The starting design was an 80-residue minibinder that laid one of its strands along a strand of its target, a DUF2690 domain-containing protein. All structures and binding effects described here were computed, not measured.

Target sequence: MKRMIAKVATVSAAAMTVALVPLAGTSYAAGCGGAGCDNRGPVSMGCDGDAVTKASVTARNHPGLRAELRWSPSCTAAWVRVTADGEQWWDRYGSVEKWGGKGTDFQRSLQVKFPNPGQDWSNMLGSPTAYYRVCIKDTATDLVDCSVFW

Starting binder sequence: MIPIAEFDFDDPAGADRTADEAAAFLRRNPRRARLRIRLDGGPFLVESSRDEDGNPDIRMLTPSTPRRYAVLRAIMLRLR

In silico complex, binder last:
């Protein structure tokens, strides 16, 4: 096995406080993985830096409400990001759901309230192999709109 | 001591009222609560809690099936 050679390459030109705050290579390093991310914040755990949207949905009776399934490959965890583009009179909520199989093995749901207006997000549900979706719940009409599973 | 209550969903005609009652129980016990839900195929257990911002966290403690989820979803629909 080869080694390892770290070319230390003299990055040391800097008399660094590298011990305190590494400058490169850690800006999106995962602070948790899989189930260890459950109910942890995506920003505080460093999972938001590589996040991508895998599915989304808008509310059928309120198209200014959008929920996105955010996924961090490095954390193997997902959460819902909710966006409201205007003021709203009723409470609306977004949720992220973790499933062991599409439609067959619901495991856990975390919810977050839509801001009025703005953007917010839930804590995470982690698994490298689970299926996820996001949903919007409208308390005024009892309607629920869900994304496809990812 | 985690509050726990039992709700019977074996009779479809009463399911909406029973879901209202289960949701009311969760609202009265916001920090943490468990539901024992009777349904054909056997009872199942759900835990409800809230994070520090008051957001619901709902967890199936017994293996899930589509029928168990449908009952739980009816309850969650009623939960703020």
């Amino acid at each position: 096995m080869k080694r390892m050679i770290a070319k230390v390459a003299t990055v040391s030109a800097a008399a660094m406080t590298v011990a305190l705050v590494p400058l490169a290579g850690t800006s999106y390093a995962a602070g948790c993985g899989g189930a260890g991310c459950d109910n942890r914040g995506p920003v505080s755990m460093g999972c938001d830096g590589d996040a991508v949207t895998k599915a989304s949905v808008t509310a059928r009776n309120h198209p200014g409400l959008r929920a996105e399934l955010r996924w961090s490959p490095s954390c193997t965890a997902a959460w819902v990001r909710v966006t409201a583009d205007g003021e709203q009179w009723w409470d609306r909520y977004g949720s992220v759901e973790k499933w062991g199989g599409k439609g067959t093995d619901f495991q856990r749901s975390l919810q977050v309230k839509f801001p009025n207006p703005g953007q917010d997000w839930s804590n995470m549900l982690g698994s490298p192999t689970a299926y996820y979706r996001v949903c919007i719940k409208d308390t005024a009409t009892d309607l629920v709109d869900c994304s496809v599973f990812w | 001591m985690i509050p726990i209550a039992e709700f019977d969903f074996d009779d479809p005609a009463g399911a909406d009222r029973t879901a209202d009652e289960a949701a009311a129980f969760l609202r009265r016990n916001p920090r943490r609560a468990r539901l024992r839900i009777r349904l054909d195929g056997g009872p199942f257990l759900v835990e409800s809690s809230r994070d520090e911002d008051g957001n619901p966290d709902i967890r199936m403690l017994t293996p899930s099936t589509p029928r168990r989820y449908a009952v739980l979803r009816a309850i969650m629909l009623r939960l703020r």

On the binder's fourth strand, P56, I58 and M60 made backbone hydrogen bonds with target Q111, S109 and Q107, respectively. Between them, binder D57 and R59 both met target R108. The binder's second helix extended the interface: Y69 lay against target W99 and F106, L72 also touched F106, and the end of the helix reached target K137 and V144. This design was the first template, the best design so far, on which substitutions were made and against which they were judged.

Round 1 tried R59G, and versus the template, the variant was predicted to be a far weaker binder. R59, on the fourth strand, had rested against target R108 despite their shared positive charge. With glycine there, the binder had no reliable placement. Glycine removes side-chain packing and makes a strand more flexible, costs that may have outweighed any relief from repulsion.

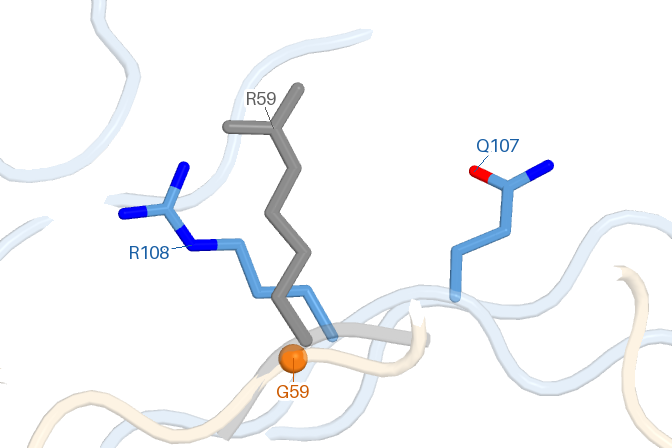
R59G near target Q107 and R108, with the old side chain in gray, the new residue in orange and the target's residues in blue. Dashes in these pictures mark polar contacts in a single prediction; the text follows the consensus of the predictions, so the two can differ.

Round 2 tested D57N/Y69Q/M76R, and the computed verdict was a large loss. Binder D57 had formed a salt bridge with target R108, Y69 had supplemented its aromatic packing with hydrogen bonds to target E97 and R133, and the backbone of M76 had bonded to target K137. The variant's position was uncertain. Losing an acid and a ring while adding positive charge near a lysine offered several possible causes, none of them isolated.

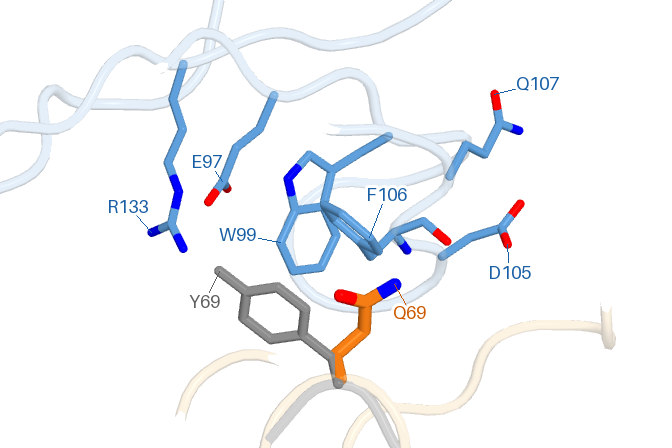
Y69Q laid onto the template's pose, with target E97, W99, F106 and R133.

In round 3, Y69F/R73A/L79I rendered the binder much less potent in the prediction. The substitutions removed the hydroxyl of Y69, trimmed a helix arginine that touched target V144 near R133, and branched the side chain at loop position 79 closer to a backbone that had bonded to target K137. No dependable complex emerged to show which mattered.

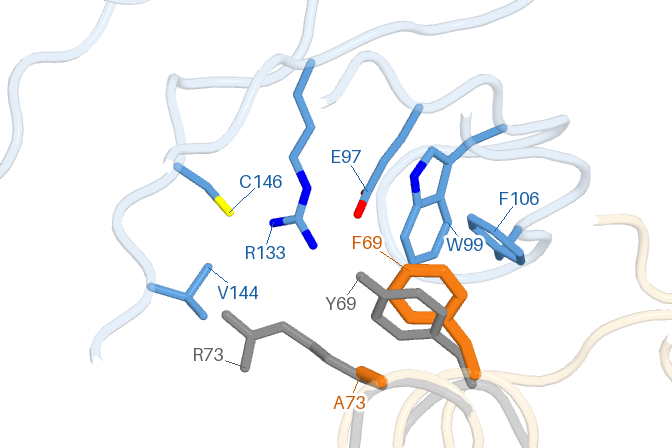
Y69F and R73A overlaid on the template's pose, near target W99, F106, R133 and V144.

Placed in the template in round 4, D57R seemed highly unfavorable to modelled binding. The binder's aspartate had paired with target R108 and leaned on L110, whereas the variant could not be placed with confidence. The charge reversal probably turned attraction into repulsion, crowding binder arginines at both 57 and 59 around the target's own.

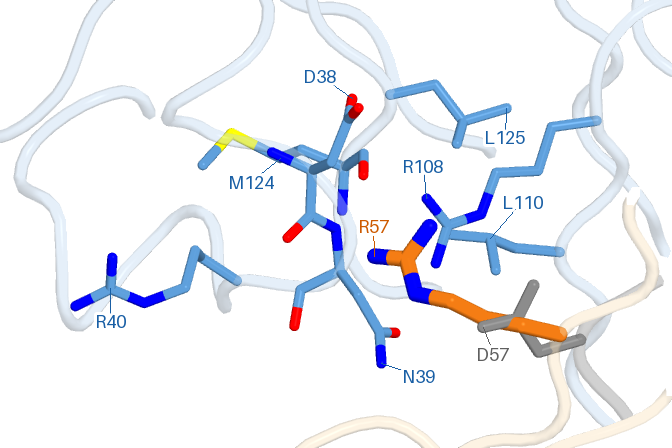
D57R superimposed on the template's pose, with target N39, R108 and L110 among its neighbors.

Round 5 introduced M60T, and this variant was predicted to bind more strongly than the template. Like methionine, threonine touched target F106 and paired its backbone with Q107, but it also hydrogen-bonded to the backbone of both residues. Those bonds, and threonine's liking for strands, may have offset the loss of binder S64's packing against target D105 and F106. M60T was carried forward.

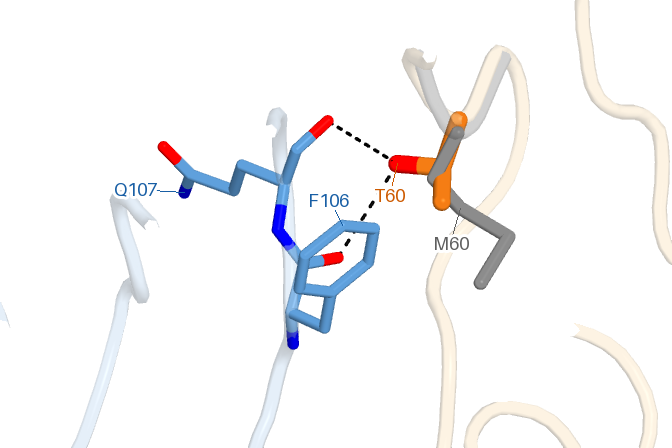
M60T beside target F106 and Q107.

For P56L/T60M/Y69F in round 6, the verdict was a predicted gain. Binder L56 kept proline's backbone pairing and packing with target Q111 and added another hydrogen bond to it. Unlike proline, leucine has a backbone NH and fits readily into a strand. Restoring M60 gave up threonine's extra bonds, while F69 stayed against target W99 and F106 without tyrosine's bonds to E97 and R133.

Elsewhere, binder N55 gained a bond to the backbone of target K113, and S64 traded a bond to the backbone of target F106 for renewed packing against D105 and F106. Binder R73 and L77 eased away from target V144 and K137, respectively. No single substitution could take the credit, and all three entered the template.

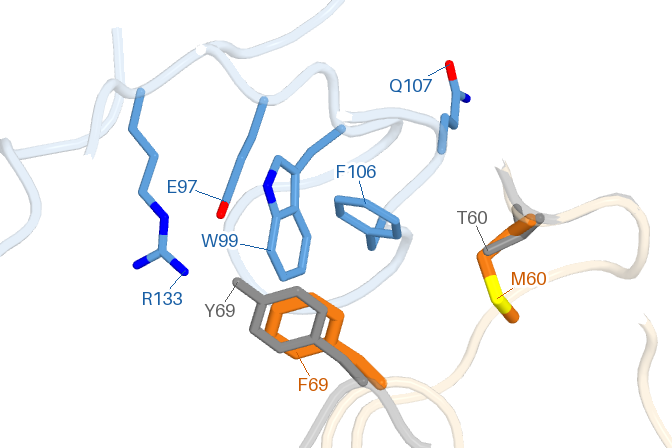
Y69F and T60M with target E97, W99, F106, Q107 and R133.

In round 7, L77Q lowered the binder's expected potency. The leucine, on the second helix, had only grazed target K137, D142 and V144, and the glutamine made a backbone hydrogen bond to K137. An added bond thus did not guarantee improvement, perhaps because a nonpolar side chain better suited the surface near V144.

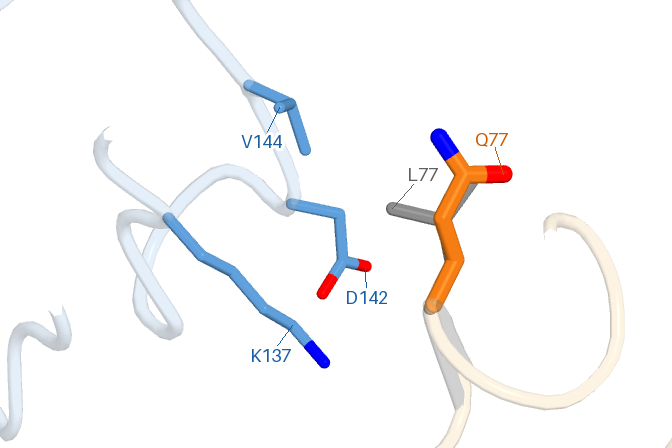
L77Q near target K137, D142 and V144.

Round 8 put R59G into the updated template, where it appeared very unfavorable to predicted binding. Binder R59 had still been lying against target R108, and its removal again left the binding mode unresolved. The repeated result suggested a need for that packing, or for a strand stiffer than glycine allows.

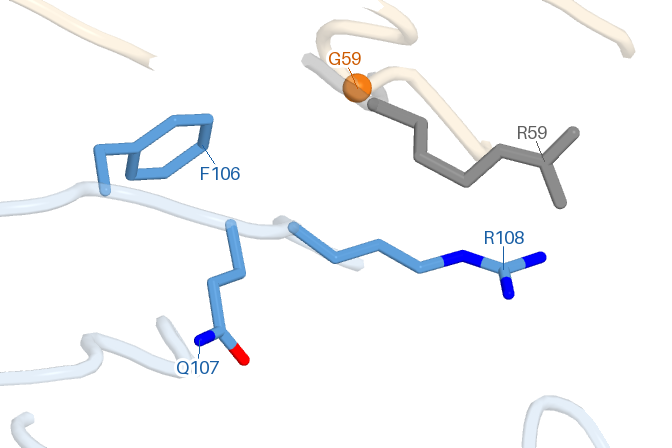
R59G alongside target F106, Q107 and R108.

Compared with the template, the I58F variant of round 9 was computed to be much the weaker binder. Binder I58 had contacted target S109 through backbone pairing, which phenylalanine could in principle also do, yet the variant found no convincing fit. The contacts did not explain this, though a bulky ring may have disturbed the strand or the packing around it.

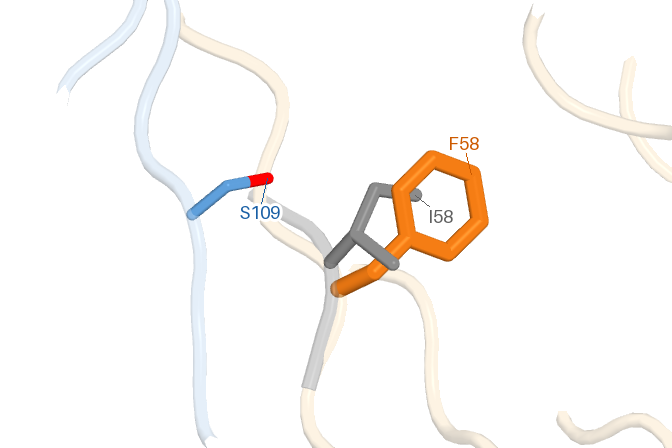
I58F laid onto the template's pose, opposite target S109.

Round 10 tested L79I alone, and the predicted verdict was neutral. The binder's leucine had made a backbone hydrogen bond to target K137, while isoleucine held no lasting contact. That bond near the end of the chain apparently counted for little. The template kept L79.

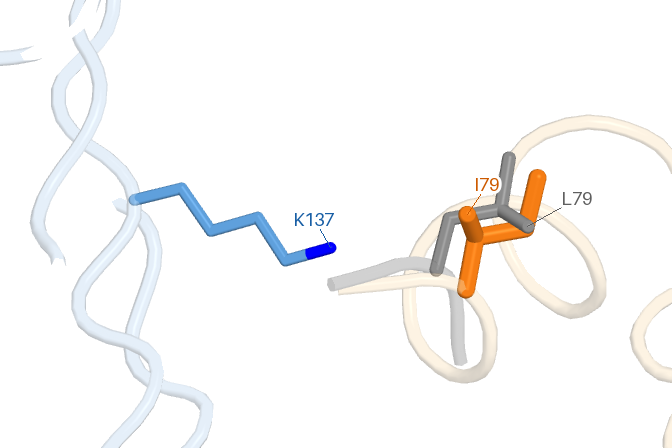
L79I near target K137.

In round 11, N55Q/I58F/R78H sharply reduced the binder's modelled potency. On the fourth strand, N55 had touched target Q111 and bonded to the backbone of K113, and I58 had paired with target S109. R78, on the second helix, had no consistent partner. The variant could not be reliably positioned. I58F had been damaging alone and may have been enough here, leaving the effects of the other two unknown.

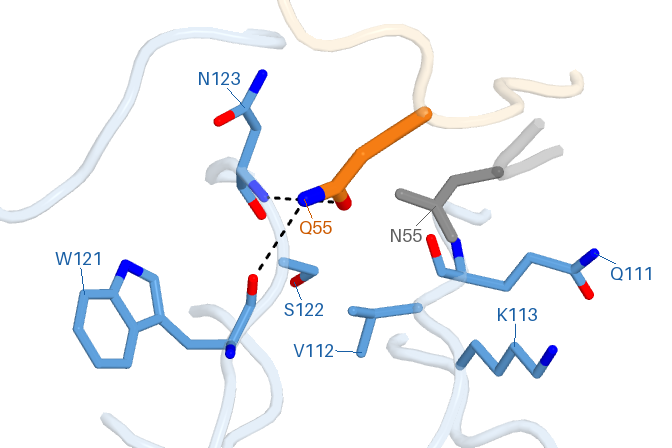
N55Q with nearby target residues including Q111, V112 and K113.

R27D, placed in the template in round 12, seemed highly favorable to predicted binding. Position 27 sat on the binder's first helix, and neither residue there kept any contact with the target. Elsewhere, binder R80 gained a backbone hydrogen bond to target Q111, while N55 lost its contacts with target Q111 and K113. These shifts did not readily explain so large a gain. Swapping a positive charge for a negative one might have steadied the arginine-rich binder or eased its approach to a site full of basic residues. R27D joined the template.

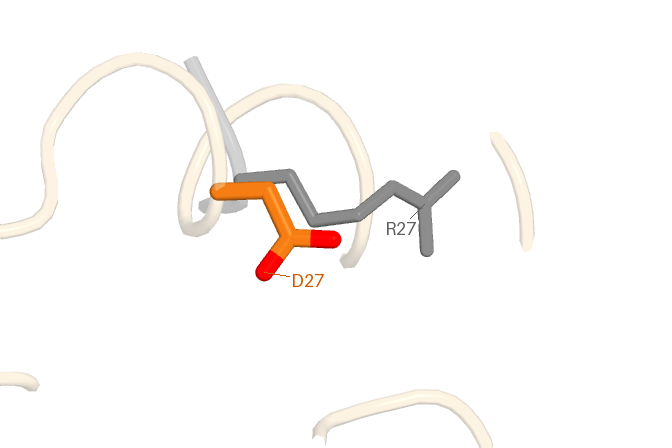
R27D on the binder, with no target residue close enough to be drawn.

Round 13 tried F69W, which was predicted to bind about as well as the template. Tryptophan lay against target W99 and F106 just as the binder's phenylalanine had. This aromatic patch seemed to accept a larger ring without rewarding it, and F69 stayed.

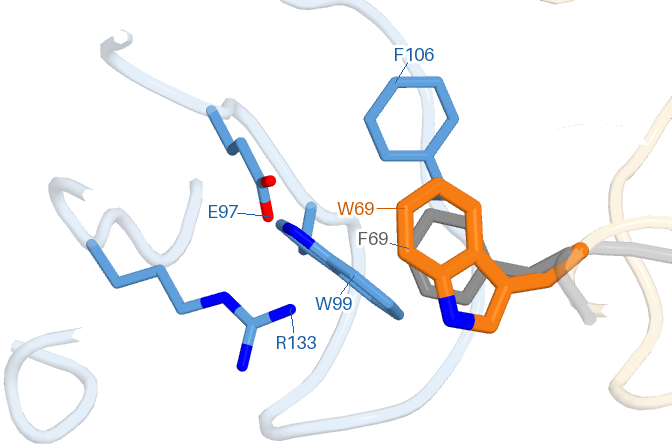
F69W with target E97, W99, F106 and R133.

Round 14 combined S64N/P66R/R80T, and the computed verdict was a heavy loss. Binder N64 preserved the loop's packing against target D105 and F106, and R66, like proline, only brushed target G103 and T104. At the binder's tail, R80's packing against target Y93 and backbone bond to Q111 gave way to a backbone bond from T80 to Y93. That was the clearest change in contacts, but replacing the proline early in the second helix could also have mattered.

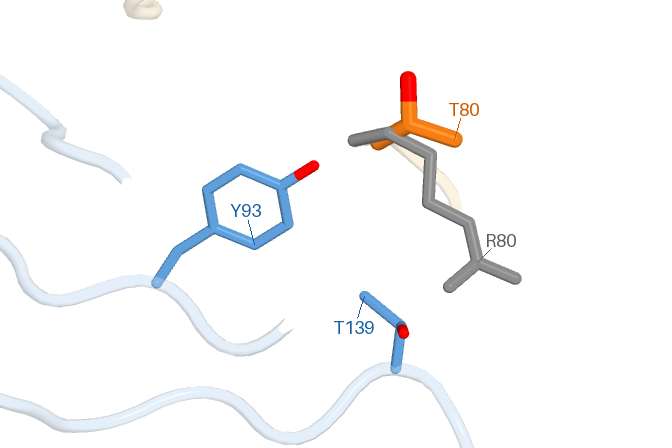
R80T near target Y93 and T139.

In round 15, R80W left the binder less potent in the prediction. Tryptophan settled against target K137 and T139, giving up arginine's contacts with Y93 and Q111, while binder N55 regained its packing against Q111. The new contacts apparently did not compensate. Threonine had lost the same packing and bond, which suggested that arginine's long, flexible side chain helped hold the tail in a useful place.

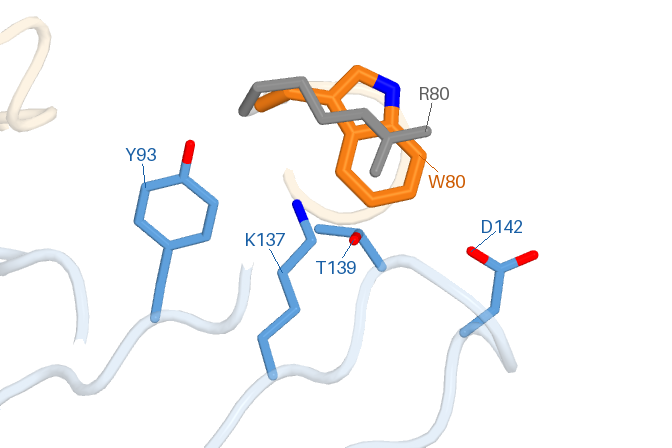
R80W among target Y93, K137, T139 and D142.

Round 16 placed I58R/P66Q/F69R in the template, and the combination looked strongly unfavorable to modelled binding. Binder I58 had paired with target S109, P66 had skimmed target G103 and T104, and F69 had covered target W99 and F106. No trustworthy arrangement emerged afterward. Turning two hydrophobic residues into arginines beside a basic surface was a plausible cause, though the individual effects could not be separated.

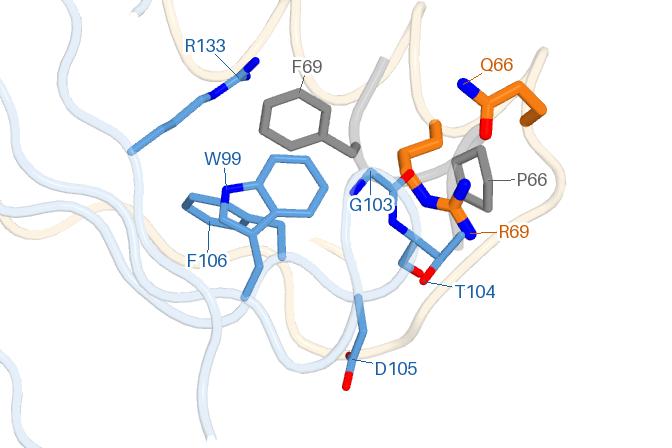
F69R and P66Q overlaid on the template's pose, near target W99, G103, T104, F106 and R133.

The best design overall came from round 12. It differed from the start by R27D/P56L/Y69F and was predicted to bind far better, with a confidently modelled interface.

Final binder sequence: MIPIAEFDFDDPAGADRTADEAAAFLDRNPRRARLRIRLDGGPFLVESSRDEDGNLDIRMLTPSTPRRFAVLRAIMLRLR

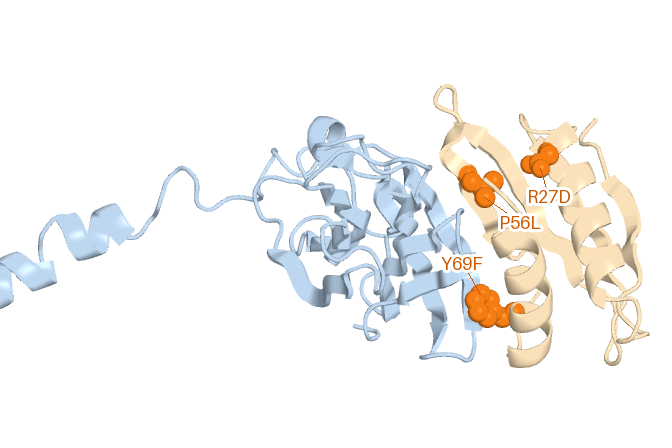
The whole final complex, with the target in pale blue, the binder in pale orange and the side chains that differ from the start as orange spheres.

Against this target, the predictions favored a binder strand whose positions 56, 58 and 60 paired with target Q111, S109 and Q107. The best design used leucine, isoleucine and methionine there, although leucine was never tested alone and threonine at 60 improved the starting design. Facing target R108, they favored an acid at 57 and arginine over glycine at 59. On the second helix, phenylalanine or tryptophan at 69 suited target W99 and F106, with binder L72 and S64 also against F106. Leucine was preferred at 77 near target V144, and arginine at 80 beside target Y93. Away from the interface, aspartate was much preferred to arginine at 27.

The predictions argued against glycine at 59, positive charge at 57, a bulky ring at 58, glutamine at 77 and tryptophan at 80. Designs without an aromatic ring at 69 also fared poorly, though each carried other substitutions too.